A small helical binder against a putative Shewanella synthase

At the centre of this site is a lysine on one of the target's helices, met by two aspartates of the starting binder. Around it lie a strand carrying an arginine and a partly oily patch where helix meets loops. The target is a putative 2-succinyl-6-hydroxy-2,4-cyclohexadiene-1-carboxylate synthase from Shewanella, and the binder is a 90-residue minibinder. Every structure here is computed, and every verdict on binding comes from assessing those modelled interfaces, with nothing measured.

Target sequence: MLAYRSEGDRSKPVLVLLHGFLGDKHDWQAVLARLSRHFHCIALDLPGHGDSPALEGDPHSPGFNRVVAQILSTLDKLKVSRFHLLGYSLGGRIALHLADQAQERLLSIHLESCHPGLVSDDERNLRLEQDAAWQQKLLSLPITDFLSLWYQQGVFASLNDEQRHKLIQARSHNRPAALASIYLPTSLGHQADLSSQTEQSTLNWHYYVGLQDDKFLALAKAWQAKQKISLYRVPGAGHNVHLAQPEAFCDLLIAQLRTQA

Starting binder: SSDEEDDEEDDAFAQIAARLGLSYTFIASILKLYSAVRKGMPKGSPEFKRIARAGNRAAAELRRRVRASDDISPDDMAVLRRVFRALAQQ

Predicted starting complex, target first:
Amino acid sequence: MLAYRSEGDRSKPVLVLLHGFLGDKHDWQAVLARLSRHFHCIALDLPGHGDSPALEGDPHSPGFNRVVAQILSTLDKLKVSRFHLLGYSLGGRIALHLADQAQERLLSIHLESCHPGLVSDDERNLRLEQDAAWQQKLLSLPITDFLSLWYQQGVFASLNDEQRHKLIQARSHNRPAALASIYLPTSLGHQADLSSQTEQSTLNWHYYVGLQDDKFLALAKAWQAKQKISLYRVPGAGHNVHLAQPEAFCDLLIAQLRTQA
Amino acid sequence: SSDEEDDEEDDAFAQIAARLGLSYTFIASILKLYSAVRKGMPKGSPEFKRIARAGNRAAAELRRRVRASDDISPDDMAVLRRVFRALAQQ
């Protein structure tokens, strides 16, 4: 059973929140006070994160199906049959797989700064090589040295030095072996191209991206040109929109959640 | 130009490229290069060179599709020409 944080009136519609790599259920702290006024919020710890157990199985084989199964098993034990789903980054890519496997469980889907899938095997193979190298660093370096390298990546260019230092400190309690159980199995290189699943979906697809996140802004615009998604562009935010602009993020999310039947 | 004008141009371009069958990852690569050019990213930087390599590969594929098409409107062609012209200037 995955660990979780529950807030809000249990009689209200359920909103499930999935954090990104290195995160946990407390990453949603800045938004939960407002969201829980309208929804029964369930913020999960993904496998290998927070208080959740490591992902079981072969760490060199694809793990998305195993992660989705653990999420659904946890929600079944909580007697949650249907829910709104919000996923950030890795959590968004997991949300895409959940929608692909169990769309009937979803009331709506909300994606923050996530990649819907590489389109070629060459790109997927290159990504697997890159993620294997990151996994080696994760297992061989002190956690704070790993985090220092991790947050220097271009996707985090909008962070200043103080913000970066605070994240490193906040993430220093992560368990490297537990993280490694999920990191490579949920590599973008193991992910199919899920960008066209909206064609057969009866759901409304909502995507949230920061204007300072050049890569994911370009990706979101391109995805919207090919597929029916609603795109919300958030000024003053980089890759982590709910952290950078929690009030604007809540305004958008609550507005879309309230328009669902 | 303003962020709103850039978004409108990007959206117009992306719609045209999508109608011509370009993959969304190629569309994204071109948009990222176009954004880097608009922002004046240093052309000698390793970051710009990576962005330009991916964007120019995608642009070459789009140019092939444009040449093969016989139903691109004058307004759509004007959008394509502006983007291609900007990419060619690095």
């Amino acid at each position: 059973m995955l660990a979780y944080r529950s807030e809000g009136d249990r009689s209200k519609p359920v909103l499930v929140l999935l954090h990104g790599f290195l995160g946990d259920k407390h990453d949603w702290q800045a938004v939960l006070a407002r969201l829980s006024r309208h929804f029964h919020c369930i913020a999960l710890d993904l496998p290998g994160h927070g208080d959740s157990p490591a992902l079981e199985g072969d760490p060199h084989s694809p793990g998305f199906n195993r992660v989705v199964a653990q999420i659904l098993s946890t929600l079944d034990k909580l007697k949650v049959s249907r829910f709104h789903l919000l996923g950030y980054s890795l959590g968004g890519r997991i949300a895409l797989h959940l929608a692909d496997q169990a769309q009937e469980r979803l009331l709506s889907i909300h994606l923050e700064s996530c990649h819907p899938g590489l389109v070629s095997d060459d790109e997927r193979n290159l990504r697997l090589e890159q993620d294997a190298a990151w996994q080696q660093k994760l297992l061989s370096l002190p956690i704070t040295d790993f985090l220092s390298l991790w947050y220097q990546q271009g996707v985090f260019a909008s962070l200043n030095d103080e913000q970066r230092h605070k994240l490193i400190q906040a993430r220093s309690h992560n368990r490297p072996a537990a993280l490694a159980s999920i990191y490579l199995p949920t590599s973008l290189g193991h992910q199919a191209d899920l960008s066209s699943q909206t064609e057969q979906s009866t759901l409304n697809w909502h995507y949230y991206v920061g204007l300072q996140d050049d890569k994911f802004l370009a990706l979101a615009k391109a995805w919207q040109a090919k597929q029916k998604i609603s795109l919300y562009r958030v000024p003053g935010a980089g890759h982590n929109v709910h952290l950078a602009q929690p009030e604007a993020f809540c305004d958008l999310l609550i507005a879309q959640l309230r328009t669902q039947a | 130009s303003s962020d709103e004008e850039d978004d409108e141009e990007d959206d117009a371009f992306a719609q045209i490229a999508a109608r011509l069958g370009l993959s969304y990852t190629f569309i994204a690569s071109i948009l990222k290069l176009y954004s880097a050019v608009r922002k004046g990213m240093p052309k000698g930087s390793p970051e710009f060179k990576r962005i330009a390599r991916a964007g120019n590969r995608a642009a070459a594929e789009l140019r092939r599709r444009v040449r093969a098409s016989d139903d691109i409107s004058p307004d759509d062609m004007a959008v394509l020409r502006r983007v291609f012209r900007a990419l060619a200037q690095q």

That lysine is K221. The binder's first helix faces it and the target's R233, while its second helix runs from the oily patch toward the target's D214. At each step we swap one or more binder residues in the template, our best design so far, and compare the result with that template.

We begin with D to V at position 11, A to L at position 18 and K to L at position 39. In the binder, D11 forms a salt bridge with the target's R233, A18 rests against A225 and K226, and K39 pairs with D214. The predicted loss is large, and the variant cannot be placed reliably on the target. Hydrocarbon side chains cannot replace two charge pairs, and leucine may crowd position 18, though we cannot separate these effects.

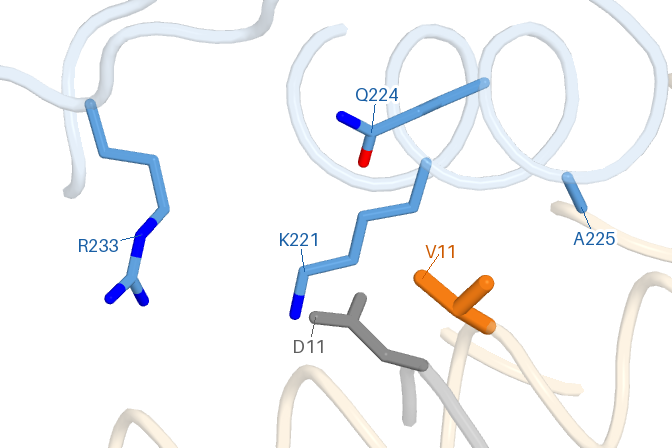
D to V at position 11 near K221, Q224, A225 and R233, with the old side chain gray, the new one orange and target residues blue, as in all close-ups. In every panel, a dashed line is a polar contact in that particular model; the text goes by what most predictions agree on, which may be fewer bonds.

Next comes K to Y at position 39 alone, where the lysine on the second helix pairs with the target's D214. Predicted affinity decreases sharply. The tyrosine finds no lasting contact, which suggests that this acidic spot wants a positive partner on a flexible side chain.

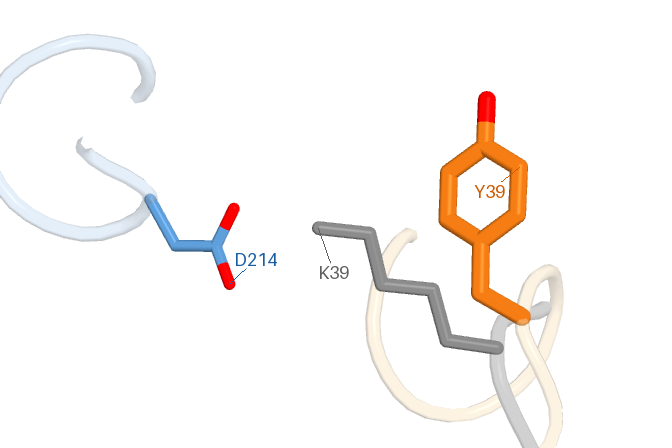
K to Y at position 39, beside the target's D214.

Now we try Y to K at position 24 and I to V at position 27. The binder's Y24 nestles among P116, V119, S195, L219, A222 and W223 and hydrogen bonds to the backbone of G117. Its neighbour I27 touches the target's A222 and K226. This is a much poorer predicted binder, with no dependable docking position. A charged chain probably suits the largely nonpolar pocket badly, although the shorter valine may contribute.

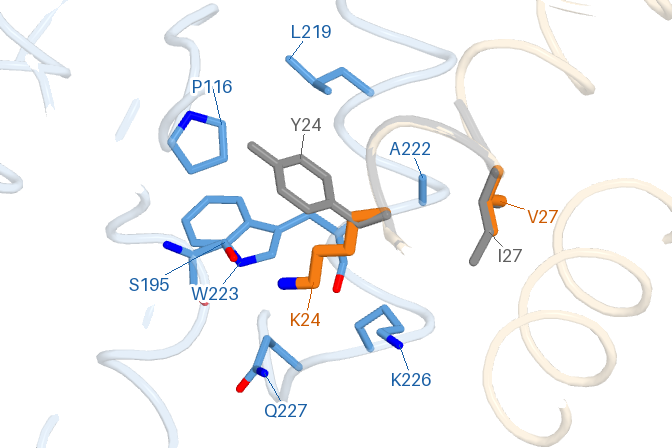
Y to K at position 24 and I to V at position 27, laid onto the earlier pose, with P116, L219, A222, W223 and K226 among the target residues.

The following step makes S to T at position 35 and K to P at position 39. S35 only grazes the target's D214, while K39 supplies the salt bridge. We get a large predicted loss and an uncertain placement. Proline removes the charge and tends to disrupt helices, so it is the likelier culprit, but threonine is not tested separately.

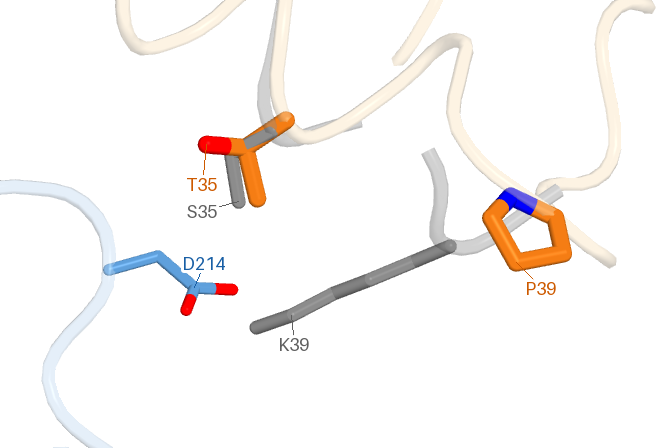
S to T at position 35 and K to P at position 39, laid onto the earlier pose near D214.

Consider D to E at position 7, L to K at position 22 and I to V at position 27. D7 bridges the target's K221 and R233, the backbone of loop residue L22 hydrogen bonds to K226, and I27 lies against A222 and K226. Predicted affinity decreases greatly, and no trustworthy complex emerges. Glutamate keeps the charge but changes its reach, the new lysine may be repelled by K226, and valine offers less surface. Any of these could matter.

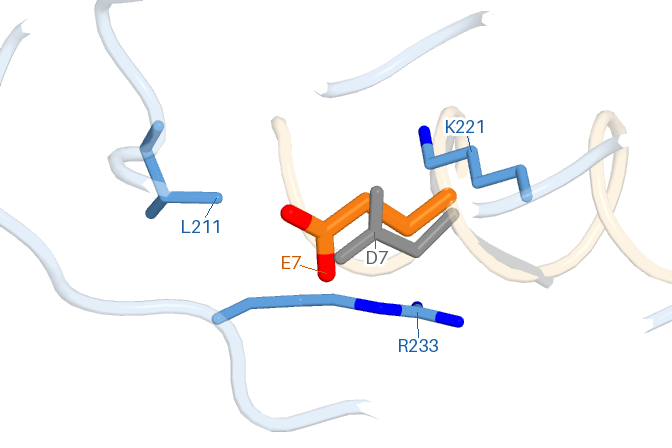
D to E at position 7, laid onto the earlier pose, with L211, K221 and R233.

We move to T to S at position 25 and E to R at position 47. T25 touches the target's V119, and E47, on the third helix, has no regular partner. The variant is a better predicted binder and becomes the template. Serine still touches V119, arginine brushes G154, A157 and D214, and the binder's Y24 trades contact with W223 for K226. A smaller residue beside the loop might ease the fit, or a positive charge might suit D214, but the contacts do not settle it.

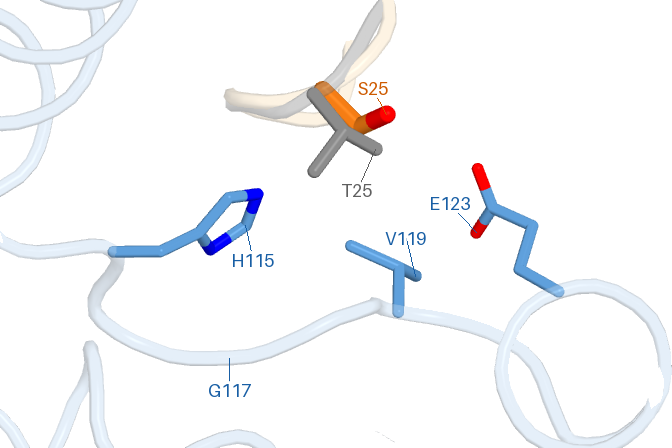
T to S at position 25, with H115, G117, V119 and E123.

On this template we make Q to V at position 15, L to I at position 31 and K to I at position 32. Q15 skims the target's A225, L31 meets A218 and K221, and K32 lies against K215. The predicted gain is large, and all three swaps carry forward. V15 still only skims A225, I31 keeps A218 but leaves K221, and I32 covers both K215 and A218. The binder's Y24 lets go of K226. Plausibly it helps to replace a lysine facing another lysine with a nonpolar group, though the credit is shared.

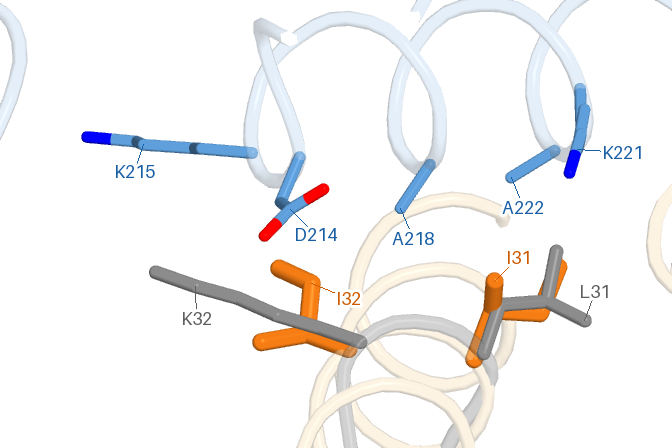
L to I at position 31 and K to I at position 32, with D214, K215, A218, K221 and A222.

Then come Y to M at position 24 and I to Q at position 27. The tyrosine fills its pocket and bonds to the target's G117, and the isoleucine contacts A222 and K226. The outcome is a steep predicted loss, with the binder's position unresolved. Methionine is oily but has neither ring nor hydroxyl, and glutamine puts a polar group against a nonpolar surface. Either could loosen this part of the interface.

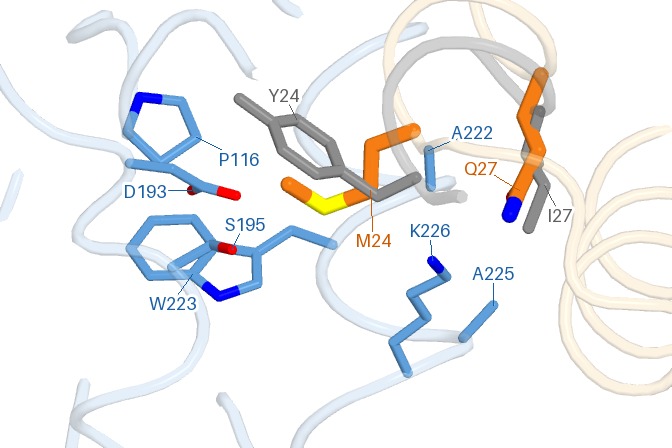
Y to M at position 24 and I to Q at position 27, with P116, S195, A222, W223 and K226 among the target residues.

Here is a single swap, I to Y at position 32, where isoleucine covers the target's K215 and A218. Predicted affinity increases, and this becomes the template. Tyrosine lies against D214 and K215, while the binder's I31 regains K221 and K39 settles more closely against D214. The broad ring probably suits the lysine's long stem, with its polar tip tolerated among the charges.

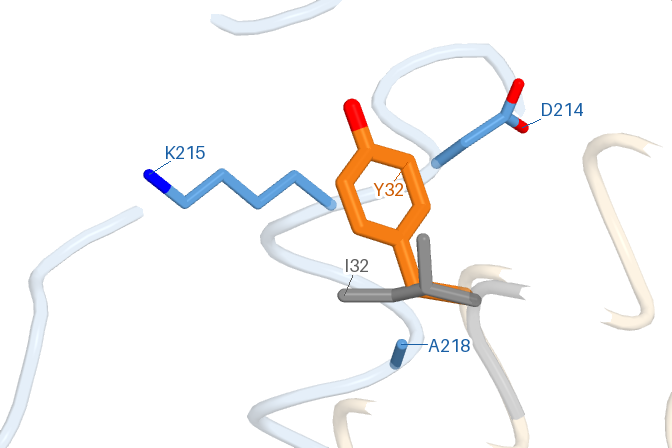
I to Y at position 32, with D214, K215 and A218.

We next combine V to L at position 15, A to G at position 28 and R to E at position 47. V15 is at the fringe of the target's A225, A28 touches L219, and R47 brushes G154 and A157. Predicted affinity is essentially unchanged, so the template stays. Leucine makes firmer contact with A225, glycine loses L219 and only grazes A218 and A222, and glutamate just reaches G154. Small effects may cancel, and arginine at position 47 looks dispensable.

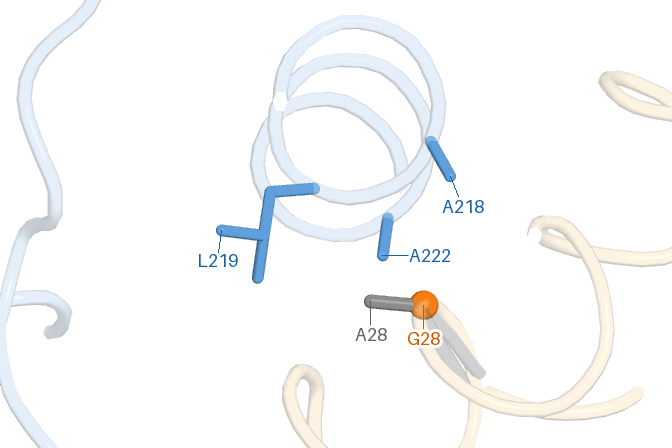
A to G at position 28, with A218, L219 and A222.

Take D to W at position 10, I to V at position 27 and Y to E at position 32. D10 pairs with the target's K221, I27 meets A222 and K226, and Y32 meets D214 and K215. The result is a far poorer predicted binder. Tryptophan touches K221 without a salt bridge, valine loses K226, and glutamate keeps only K215. The binder's I31 also slips off K221. The loss probably reflects thinner contact in several places.

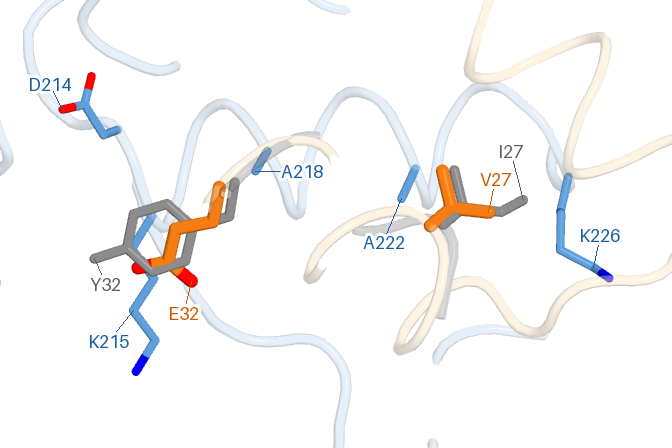
Y to E at position 32 and I to V at position 27, with D214, K215, A218, A222 and K226.

Another step brings D to Y at position 10, D to Y at position 11 and I to V at position 31. The aspartates pair with the target's K221 and R233 respectively, and I31 contacts A218 and K221. Predicted affinity decreases. Y10 has no stable partner, Y11 lies against K221, Q224 and A225, and V31 retains only A218. The new aromatic contact apparently cannot make up for two lost salt bridges and a shorter side chain.

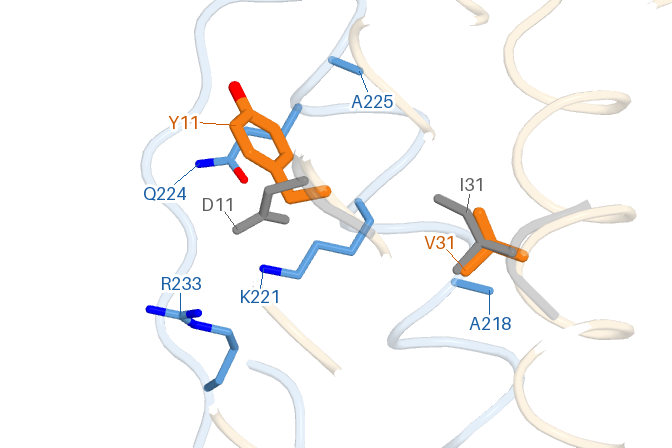
D to Y at position 11 and I to V at position 31, with A218, K221, Q224, A225 and R233.

Now for D to E at position 10, A to F at position 18 and S to Y at position 25. D10 pairs with the target's K221, A18 sits against A225 and K226, and S25 touches V119. A large predicted loss follows. Glutamate keeps the salt bridge, phenylalanine keeps both partners, and tyrosine reaches H115, L118 and V119. Yet the binder's L22 and I27 both lose K226, so the bulky rings may be prying the surfaces apart.

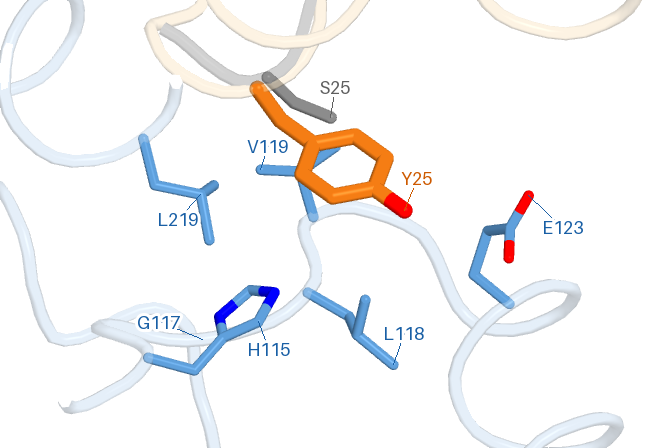
S to Y at position 25, with H115, G117, L118, V119, E123 and L219.

We turn to Y to Q at position 32 and K to R at position 39. Y32 lies against the target's D214 and K215, and K39 both touches and pairs with D214. This variant is a poorer predicted binder. Glutamine keeps only K215, and arginine preserves the salt bridge without the close fit. Elsewhere, the binder's A28 gains A218 and A18 loses K226. Charge pairing alone seems insufficient, although neither swap is isolated.

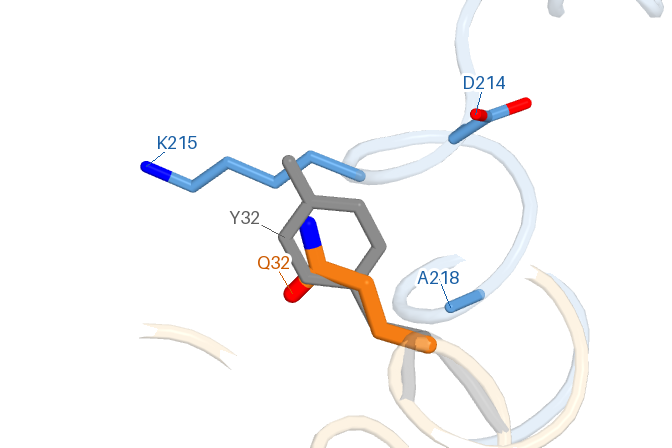
Y to Q at position 32, with D214, K215 and A218.

The next pair is I to L at position 31 and R to E at position 47. I31 contacts the target's A218 and K221, and R47 lightly meets G154 and A157. There is no appreciable predicted change, and we keep the template. Leucine holds the same partners, while glutamate has none. Position 31 appears to accept either isomer, and the charge at position 47 again seems unimportant.

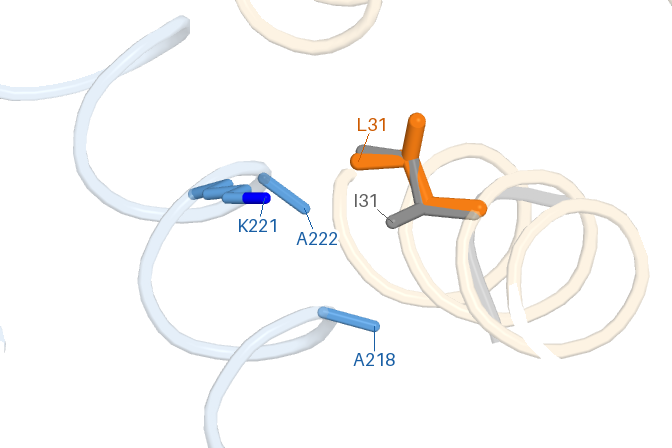
I to L at position 31, with A218, K221 and A222.

We also try A to W at position 14, where the first helix's alanine just grazes the target's K221 and A225. Predicted affinity decreases dramatically, and the model offers no reliable placement. There is probably too little room between the helices for so large a ring.

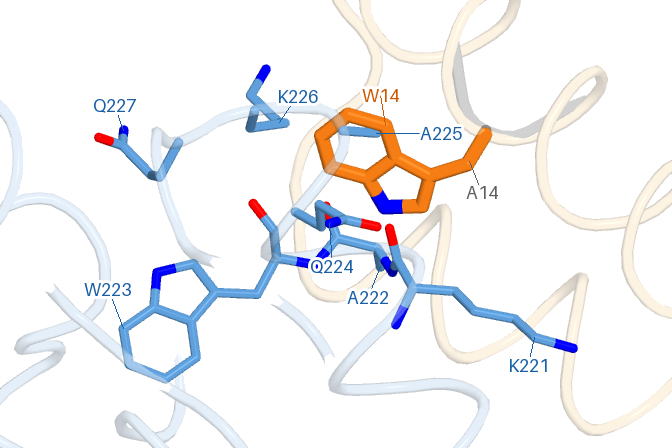
A to W at position 14, laid onto the earlier pose, with the target's stretch from K221 to Q227.

The best design overall is the template made by I to Y at position 32. It is a far better predicted binder than the start, with a confidently modelled interface, and differs by V15, S25, I31, Y32 and R47.

Final binder: SSDEEDDEEDDAFAVIAARLGLSYSFIASIIYLYSAVRKGMPKGSPRFKRIARAGNRAAAELRRRVRASDDISPDDMAVLRRVFRALAQQ

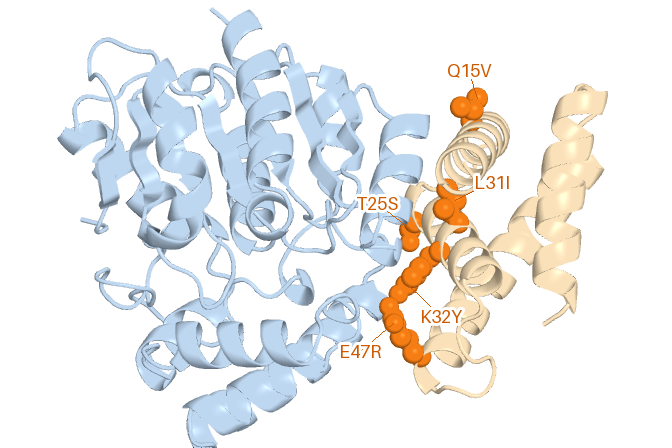
The final complex, with the target pale blue, the binder pale orange and side chains that differ from the start as orange spheres.

So what does this target want? The predictions favor aspartates at binder positions 7, 10 and 11 facing the target's K221 and R233, and lysine at 39 facing D214. They favor tyrosine at 24 in the pocket by P116 and L219, isoleucine at 27, isoleucine or leucine at 31, and tyrosine at 32 against D214 and K215. Small residues suit 14, 18 and 25, while 15 and 47 look more forgiving. The evidence is most direct at 14, 32 and 39, where single swaps were made. The predictions argue against trading salt bridges for nonpolar contact, shortening the hydrophobic side chains at 27 and 31, and forcing large rings into places where the two surfaces already sit close.